# Designing a nanobody against a bacterial lipo-like protein

An aspartate in a loop, just past the end of a strand, is the most distinctive residue of this site on a bacterial lipo-like protein. Around it, strands and loops present a mix of aliphatic, polar and charged side chains. The binder was a 118-residue nanobody.

Target sequence: MIRTTIAIALAASVSACAASPESKPKPTSPAVAEVTGTLIWRERILLPPSKVTIQLLDVSLMDAPSKVIAEQVVEGVRSPPVAFKLAFDPKKIEPHARYTVSARVETDGQLRFITDTHNPVITNGVKNLEIVAVGVQR

Starting nanobody: EVQLVESGGGLVQAGGSLRLSCAASGSTLSSSLNRWYRQAPGKQRELVASILNSGSTYYVDSVKGRFTISRDNAENTLYLQMNSLKPEDTAVYYCWDLREGDGFNFYWGQGTQVTVSS

In silico complex, binder last:
């Protein structure tokens, strides 16, 4: 008989083993795409609270001003790394255009660090990268 | 349209001098930051000198005391005076301008060859 055997004892133990939810975010299809990454500089210095500006630029025209596609400003920065996320409309990307990420660091309105080379993205297949700023006085 | 044009390069014997110029056409040089870089054959491009809008300057150690960066705002021209030239100064020299417009970016010149013979 057997009814006693209470498969029940089994039931009691099971409830507690609920898996921790390794929740996957439900995939969301945003209307926008993103370039993500980190900005660093190699100087070992703690800055006063500084402003970091990171821009996604269209630099396709060699002899004309660049066009800002996206921008992120981070205030109160004292040291790297600085994470960034630049959102853009993928429908507005021209397949042969040149896109780059640039950054600058300013303390009290004074330029301290810049990216002094291009960091190509999007049309070269790069959507996550580390960019390096260099000191303007060194 | 803005273009940077370097001039003043050439062949010179060791110990000699050259003065490089960089002019912007179609606009003025930015007052924020200007630089000279150089690239020797088979080597990476390296910073040589910088000048800020304050007039403050920076030089790589290998050229300190021999090279002088300057800017003439009335002539819209960046200069590099190179004295006591050595064979290791042989490179293509590039001017660089931090351009501020719709976004912040920078512009390279096309380069001018400097060759220092022994």
């Amino acid at each position: 008989m057997i009814r006693t055997t209470i498969a029940i004892a089994l039931a009691a133990s099971v409830s507690a083993c609920a898996a921790s939810p390794e929740s996957k975010p439900k995939p969301t299809s945003p209307a926008v795409a993103e370039v993500t990454g980190t900005l660093i500089w190699r100087e070992r210095i703690l800055l006063p609270p500084s402003k970091v500006t990171i821009q996604l630029l269209d630099v396709s025209l060699m002899d004309a001003p660049s066009k800002v596609i996206a921008e992120q400003v981070v205030e109160g920065v004292r040291s790297p790394p600085v994470a960034f996320k630049l959102a853009f409309d993928p429908k507005k990307i021209e397949p042969h255009a040149r896109y780059t990420v640039s950054a600058r660091v300013e303390t009290d309105g004074q330029l301290r660090f810049i990216t002094d080379t291009h960091n190509p993205v999007i049309t070269n297949g790069v959507k996550n990268l580390e960019i390096v700023a260099v000191g303007v006085q060194r | 349209e803005v273009q940077l044009v370097e001039s003043g390069g050439g062949l010179v014997q060791a110990g000699g001098s050259l003065r490089l110029s960089c002019a912007a056409s179609g606009s003025t040089l930015s007052s924020s930051l200007n630089r000279w870089y150089r690239q020797a054959p088979g080597k990476q491009r390296e910073l040589v000198a910088s000048i800020l809008n304050s007039g403050s300057t920076y030089y790589v150690d290998s050229v300190k005391g021999r090279f002088t960066i300057s800017r003439d705002n009335a002539e819209n021209t960046l200069y590099l005076q190179m004295n006591s030239l050595k064979p290791e100064d042989t490179a293509v020299y590039y001017c660089w301008d931090l351009r501020e417009g719709d976004g912040f970016n920078f512009y390279w010149g096309q380069g001018t060859q400097v060759t220092v013979s022994s």

All structures and outcomes here were computed from models of the interface, and none was measured. Numbering runs sequentially along each chain and follows no antibody scheme.

In the starting model, that aspartate, target Asp116, formed a salt bridge with binder Arg35, hydrogen-bonded to Tyr37 and packed against Trp96 and Phe106. The nanobody's CDR3 lay along the neighbouring strands, while CDR2 met the target's C-terminal tail.

## Trial 1: S50G+E100W

Binder Ser50 in CDR2 only grazed target Val136, while Glu100 in CDR3 formed a salt bridge with target Arg104. The variant scored far below the starting design. No reliable pose emerged. A bulky indole in place of the charge, or a CDR2 loosened by glycine, could have been responsible.

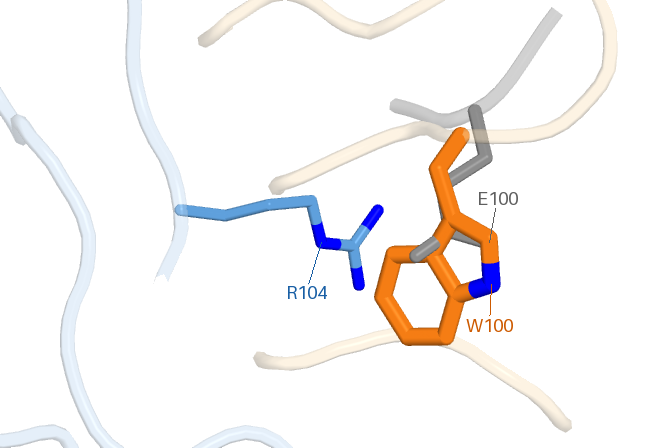
E100W beside target Arg104, overlaid on the earlier pose, with the old side chain gray, the new one orange and target residues blue. Throughout, dashed lines are the polar contacts of just the one model drawn; the description keeps to bonds found in a majority of the models.

## Trial 2: L33E+F104H

Binder Leu33 in CDR1 rested on target Val136. Phe104 in CDR3 lay across target Thr53, Gln55, Ser102, Ala103 and Arg104, with a backbone hydrogen bond to Gln55. This pair was predicted to weaken binding sharply. The complex could not be modelled with confidence, perhaps because both mutations put polar groups where hydrophobic ones had packed.

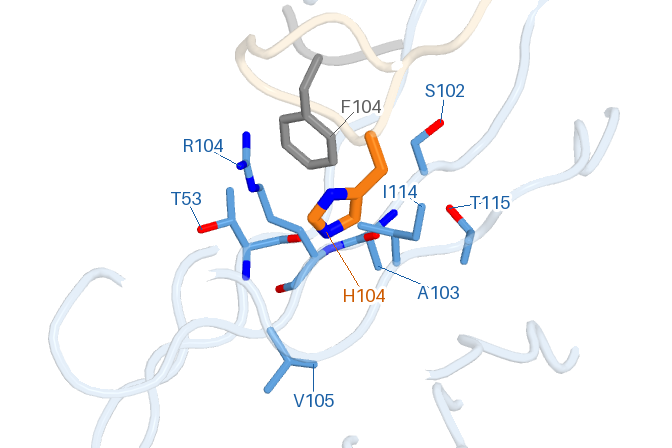
F104H overlaid on the earlier pose, near target Thr53, Ser102, Arg104 and Ile114.

## Trial 3: G103E+F106Y

In CDR3, Gly103 brushed target Gln55, Leu57, Ser66 and Val68, and Phe106 packed on target Asp116, Thr117 and His118. The result was a large predicted loss. With no dependable pose, the cause stayed open: glutamate may have crowded a partly hydrophobic spot, or the tyrosine hydroxyl may have lacked room.

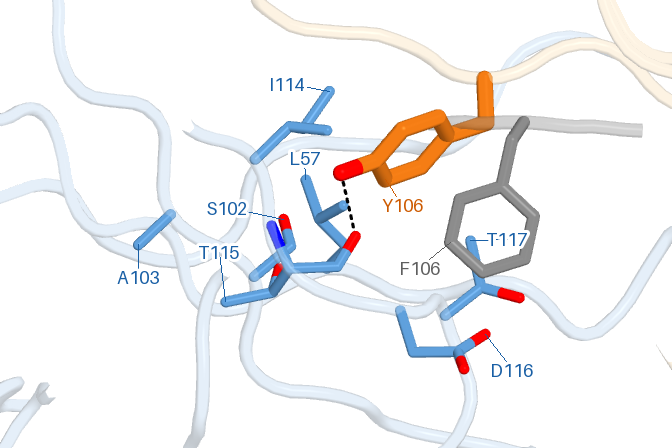
F106Y among target Leu57, Ile114, Thr115, Asp116 and Thr117.

## Trial 4: Y58F

Tyr58 in CDR2 leaned on target Gln137 and Arg138. Removing its hydroxyl left predicted binding essentially unchanged, and the starting design was retained. Phenylalanine kept the same contacts, suggesting that the ring did the packing. Elsewhere, binder Trp96 gained a hydrogen bond to the target's Asp116 backbone, and binder Val2 lost its backbone bond to target Asp63.

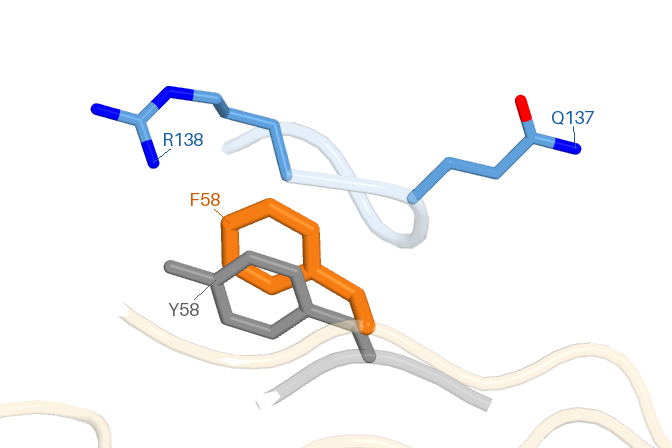
Y58F beside target Gln137 and Arg138.

## Trial 5: S50P+R99T

Binder Ser50 had only its marginal contact with target Val136, and Arg99 in CDR3 had no consistent contact. The variant was a much poorer predicted binder. It had no credible pose, and the old contacts do not explain why. Proline may have distorted the backbone at the start of CDR2.

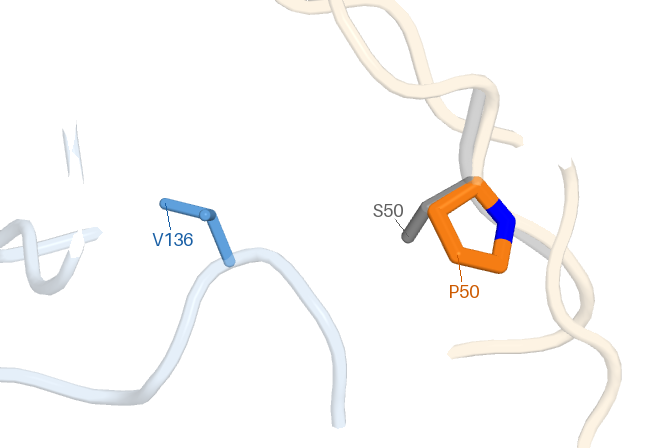
S50P overlaid on the earlier pose, near target Val136.

## Trial 6: L33G+R35G

Binder Leu33 covered target Val136, while Arg35, also in CDR1, paired with target Asp116 and hydrogen-bonded to the Gly135 backbone. The double mutation was predicted to diminish binding greatly. No trustworthy complex resulted. Glycines could supply neither the packing nor the charge pairing, though the separate costs were not resolved.

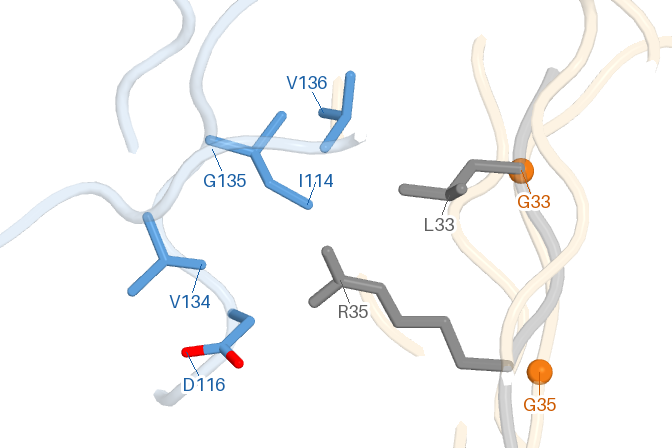
R35G and L33G overlaid on the earlier pose, near target Asp116, Gly135 and Val136.

## Trial 7: Y58G+F106Y

Binder Tyr58 lay against target Gln137 and Arg138, and Phe106 against the target loop from Asp116 to His118. This variant scored below the starting design. Its placement was uncertain. Losing the ring at 58 may have hurt, but F106Y had now appeared in two losing pairs and was also suspect.

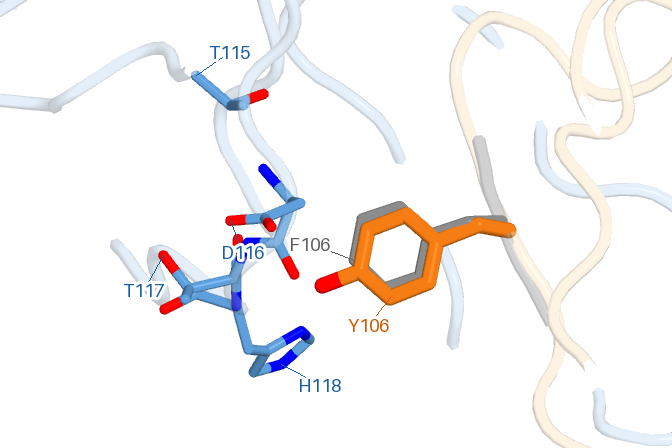
F106Y beside target Thr115, Asp116, Thr117 and His118.

## Trial 8: Y107P

Tyr107, at the end of CDR3, packed on target Met62. Proline there brought a large predicted loss, with no convincing pose. It removed the aromatic ring and the backbone NH together, so the cause may have been lost packing, a misshapen CDR3 base, or both.

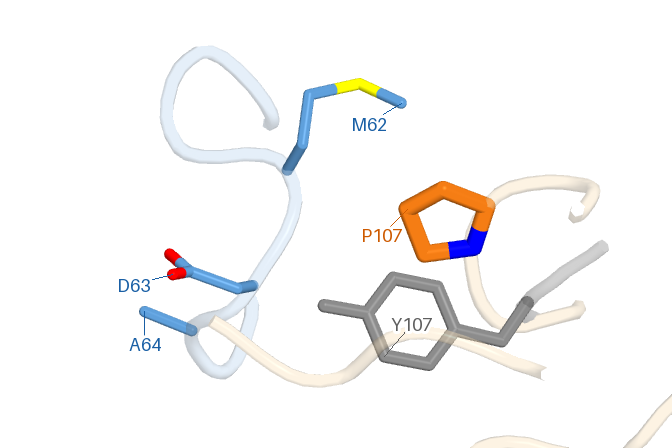
Y107P overlaid on the earlier pose, near target Met62, Asp63 and Ala64.

## Trial 9: G103A+N105D

Binder Gly103 lightly touched the surface around target Leu57 and Ser66, and Asn105 packed on both residues. The pair was predicted to strengthen binding, and the variant became the best design so far.

Ala103 now packed on target Leu57 and Ser66. Asp105 kept the asparagine's packing and added hydrogen bonds to target Ser66 and His118. The methyl plausibly filled a small gap while the carboxylate offered a better acceptor, but their contributions were not separated here.

Contacts shifted elsewhere too. Binder Tyr37 packed on target Asp116 and Trp96 bonded to its backbone, while binder Lys64 came near the like-charged target Arg138. The bond from binder Val2 to target Asp63 disappeared, as did the salt bridge from binder Glu100 to target Arg104, which was apparently dispensable.

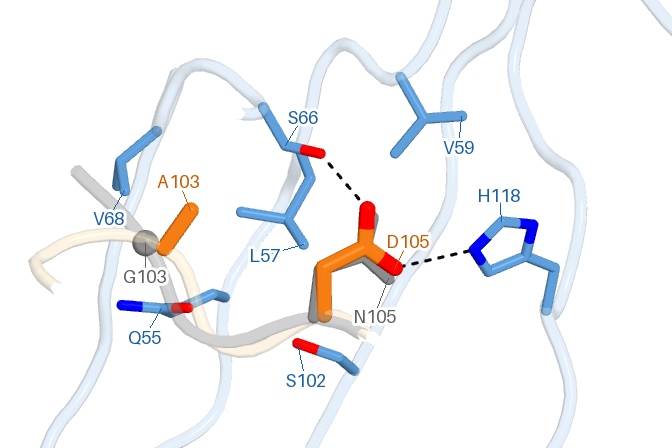
N105D and G103A among target Gln55, Leu57, Ser66, Val68 and His118.

## Trial 10: F104W

Binder Phe104 now packed on target Ala103, Arg104 and Ile114, with backbone hydrogen bonds to Gln55 and Ser102. Tryptophan scored above the best design so far and was carried forward.

Trp104 kept the bond to target Gln55 and packed on Arg104 and Leu111. Its larger ring probably helped by reaching the leucine while covering the arginine's side chain. Binder Leu98 also replaced Trp96 against target Ile114, and the like-charge approach of Lys64 to target Arg138 vanished.

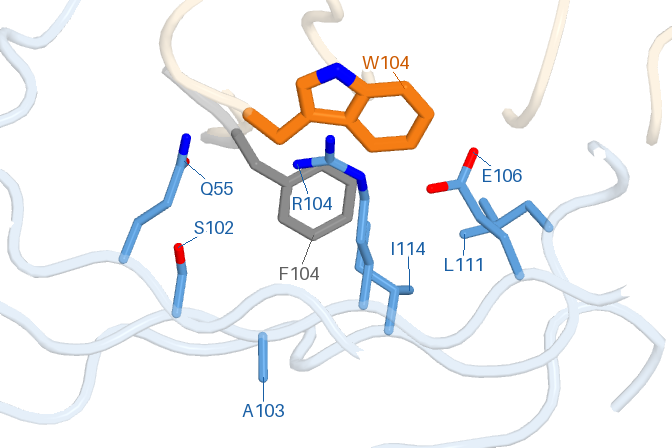
F104W among target Gln55, Arg104, Leu111 and Ile114.

## Trial 11: A103G

Binder Ala103 rested on target Ser66. Restoring glycine was predicted to weaken binding severely, and left no well-defined pose. This isolated the methyl group, at least alongside Trp104 and Asp105. So small a contact hardly accounts for the drop, so alanine may also have restrained the CDR3 backbone.

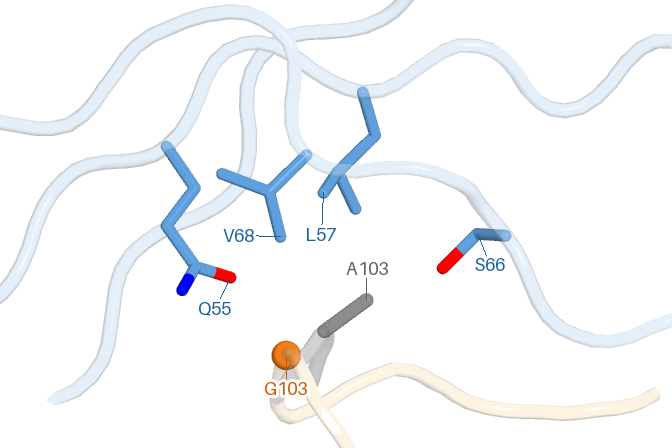
A103G near target Gln55, Leu57, Ser66 and Val68.

## Trial 12: L98I+D105L

In CDR3, Leu98 packed on target Ile114, while Asp105 lay on target Leu57 and Ser66 and hydrogen-bonded to Ser66 and His118. The variant fell far below the best design so far in predicted binding. It could not be placed reliably. Leucine's side chain cannot make those hydrogen bonds, a likely cost, although the beta-branched isoleucine may also have fitted poorly.

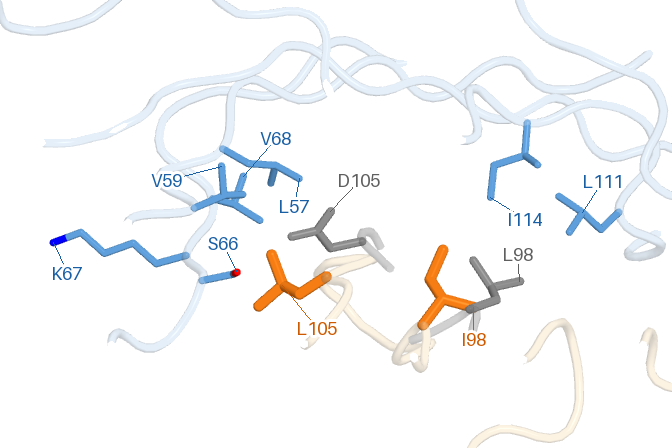
D105L and L98I near target Leu57, Ser66, Leu111 and Ile114.

## Trial 13: L52F+Y58F

In CDR2, Leu52 touched target Val136, and Tyr58 touched target Gln137 and Arg138. Together the mutations made a poorer predicted binder.

Phe52 spread across all of these tail residues, while Phe58 kept Gln137 but lost Arg138. Since Y58F alone had been neutral in the starting design, the bulkier residue at 52 was the likelier cause, perhaps by crowding its neighbour. Touching more of the target did not ensure a better fit.

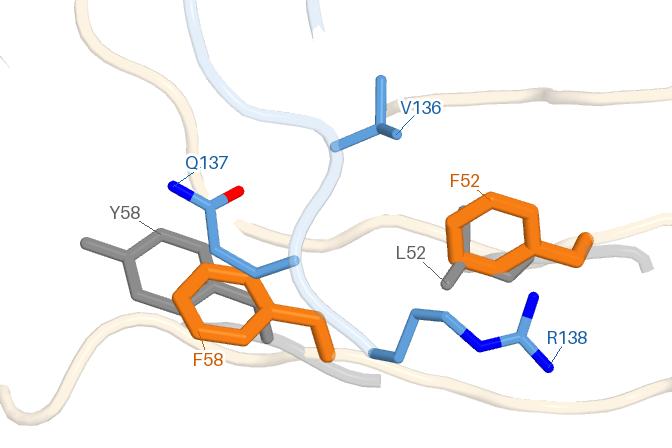
L52F and Y58F beside target Val136, Gln137 and Arg138.

## Trial 14: D105N+F106P

Binder Asp105 hydrogen-bonded to target Ser66 and His118, and Phe106 packed on target Asp116, Thr117 and His118. A steep predicted loss followed, with no settled pose. Asparagine had been compatible with the starting complex, so proline's missing ring surface and constrained backbone seemed the larger problem. Losing the carboxylate may have added to it.

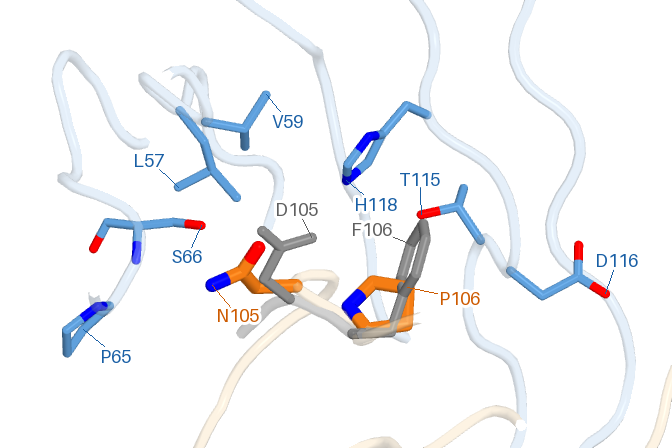
D105N and F106P overlaid on the earlier pose, near target Leu57, Ser66, Asp116 and His118.

## Trial 15: S32V+D102P

Ser32 in CDR1 made no lasting contact, and Asp102 in CDR3 hydrogen-bonded through its backbone to target Gln55. These mutations were predicted to boost binding, and both were kept.

Val32 only skimmed target Leu111, and Pro102 preserved the backbone bond, so the contacts explain little. Proline may have stiffened CDR3 in a suitable shape, but neither mutation was tested alone.

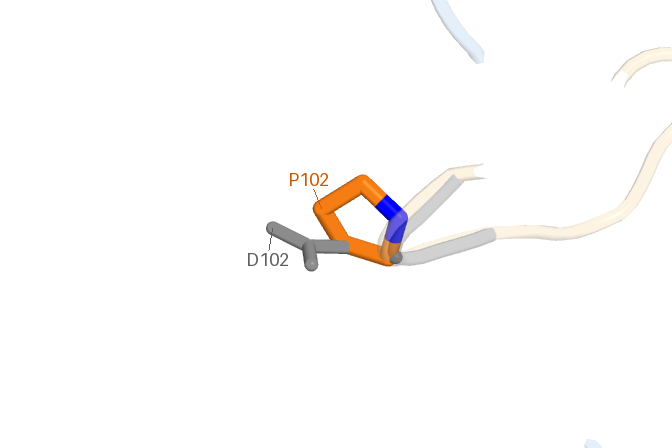
D102P, with no target residue close enough to be drawn.

## The final design

The best design overall carried S32V+D102P+G103A+F104W+N105D. It was a far better predicted binder than the start, although its modelled interface was only moderately confident.

Final nanobody: EVQLVESGGGLVQAGGSLRLSCAASGSTLSSVLNRWYRQAPGKQRELVASILNSGSTYYVDSVKGRFTISRDNAENTLYLQMNSLKPEDTAVYYCWDLREGPAWDFYWGQGTQVTVSS

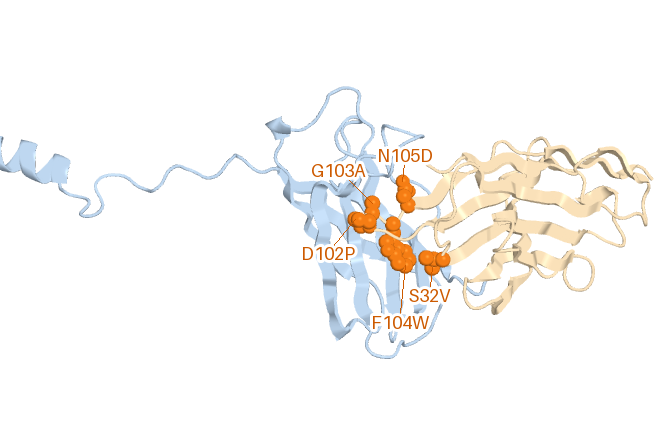
The final complex, with the target pale blue, the binder pale orange and the side chains that differ from the start as orange spheres.

## What this target wants from a binder

The predictions favored a closely fitted CDR3: alanine at 103 against target Ser66, tryptophan at 104 over Arg104 and Leu111, aspartate at 105 bridging Ser66 and His118, and phenylalanine at 106 on the Asp116 loop. Single mutations supported the choices at 103 and 104, while the evidence for 105 and 106, as for Val32 and Pro102, came from pairs.

The favored models also kept binder Arg35, Tyr37 and Trp96 around target Asp116, Leu98 on target Ile114, and Leu33 and Leu52 on target Val136. At binder position 58, either tyrosine or phenylalanine appeared to suit the target's tail.

The predictions argued most directly against glycine at 103 in the remodelled loop and proline at 107. Paired mutations also cautioned against replacing the residues at 33, 35 or 58 with glycine, putting polar groups at 33 or 104, enlarging 52, or changing 50 or 106.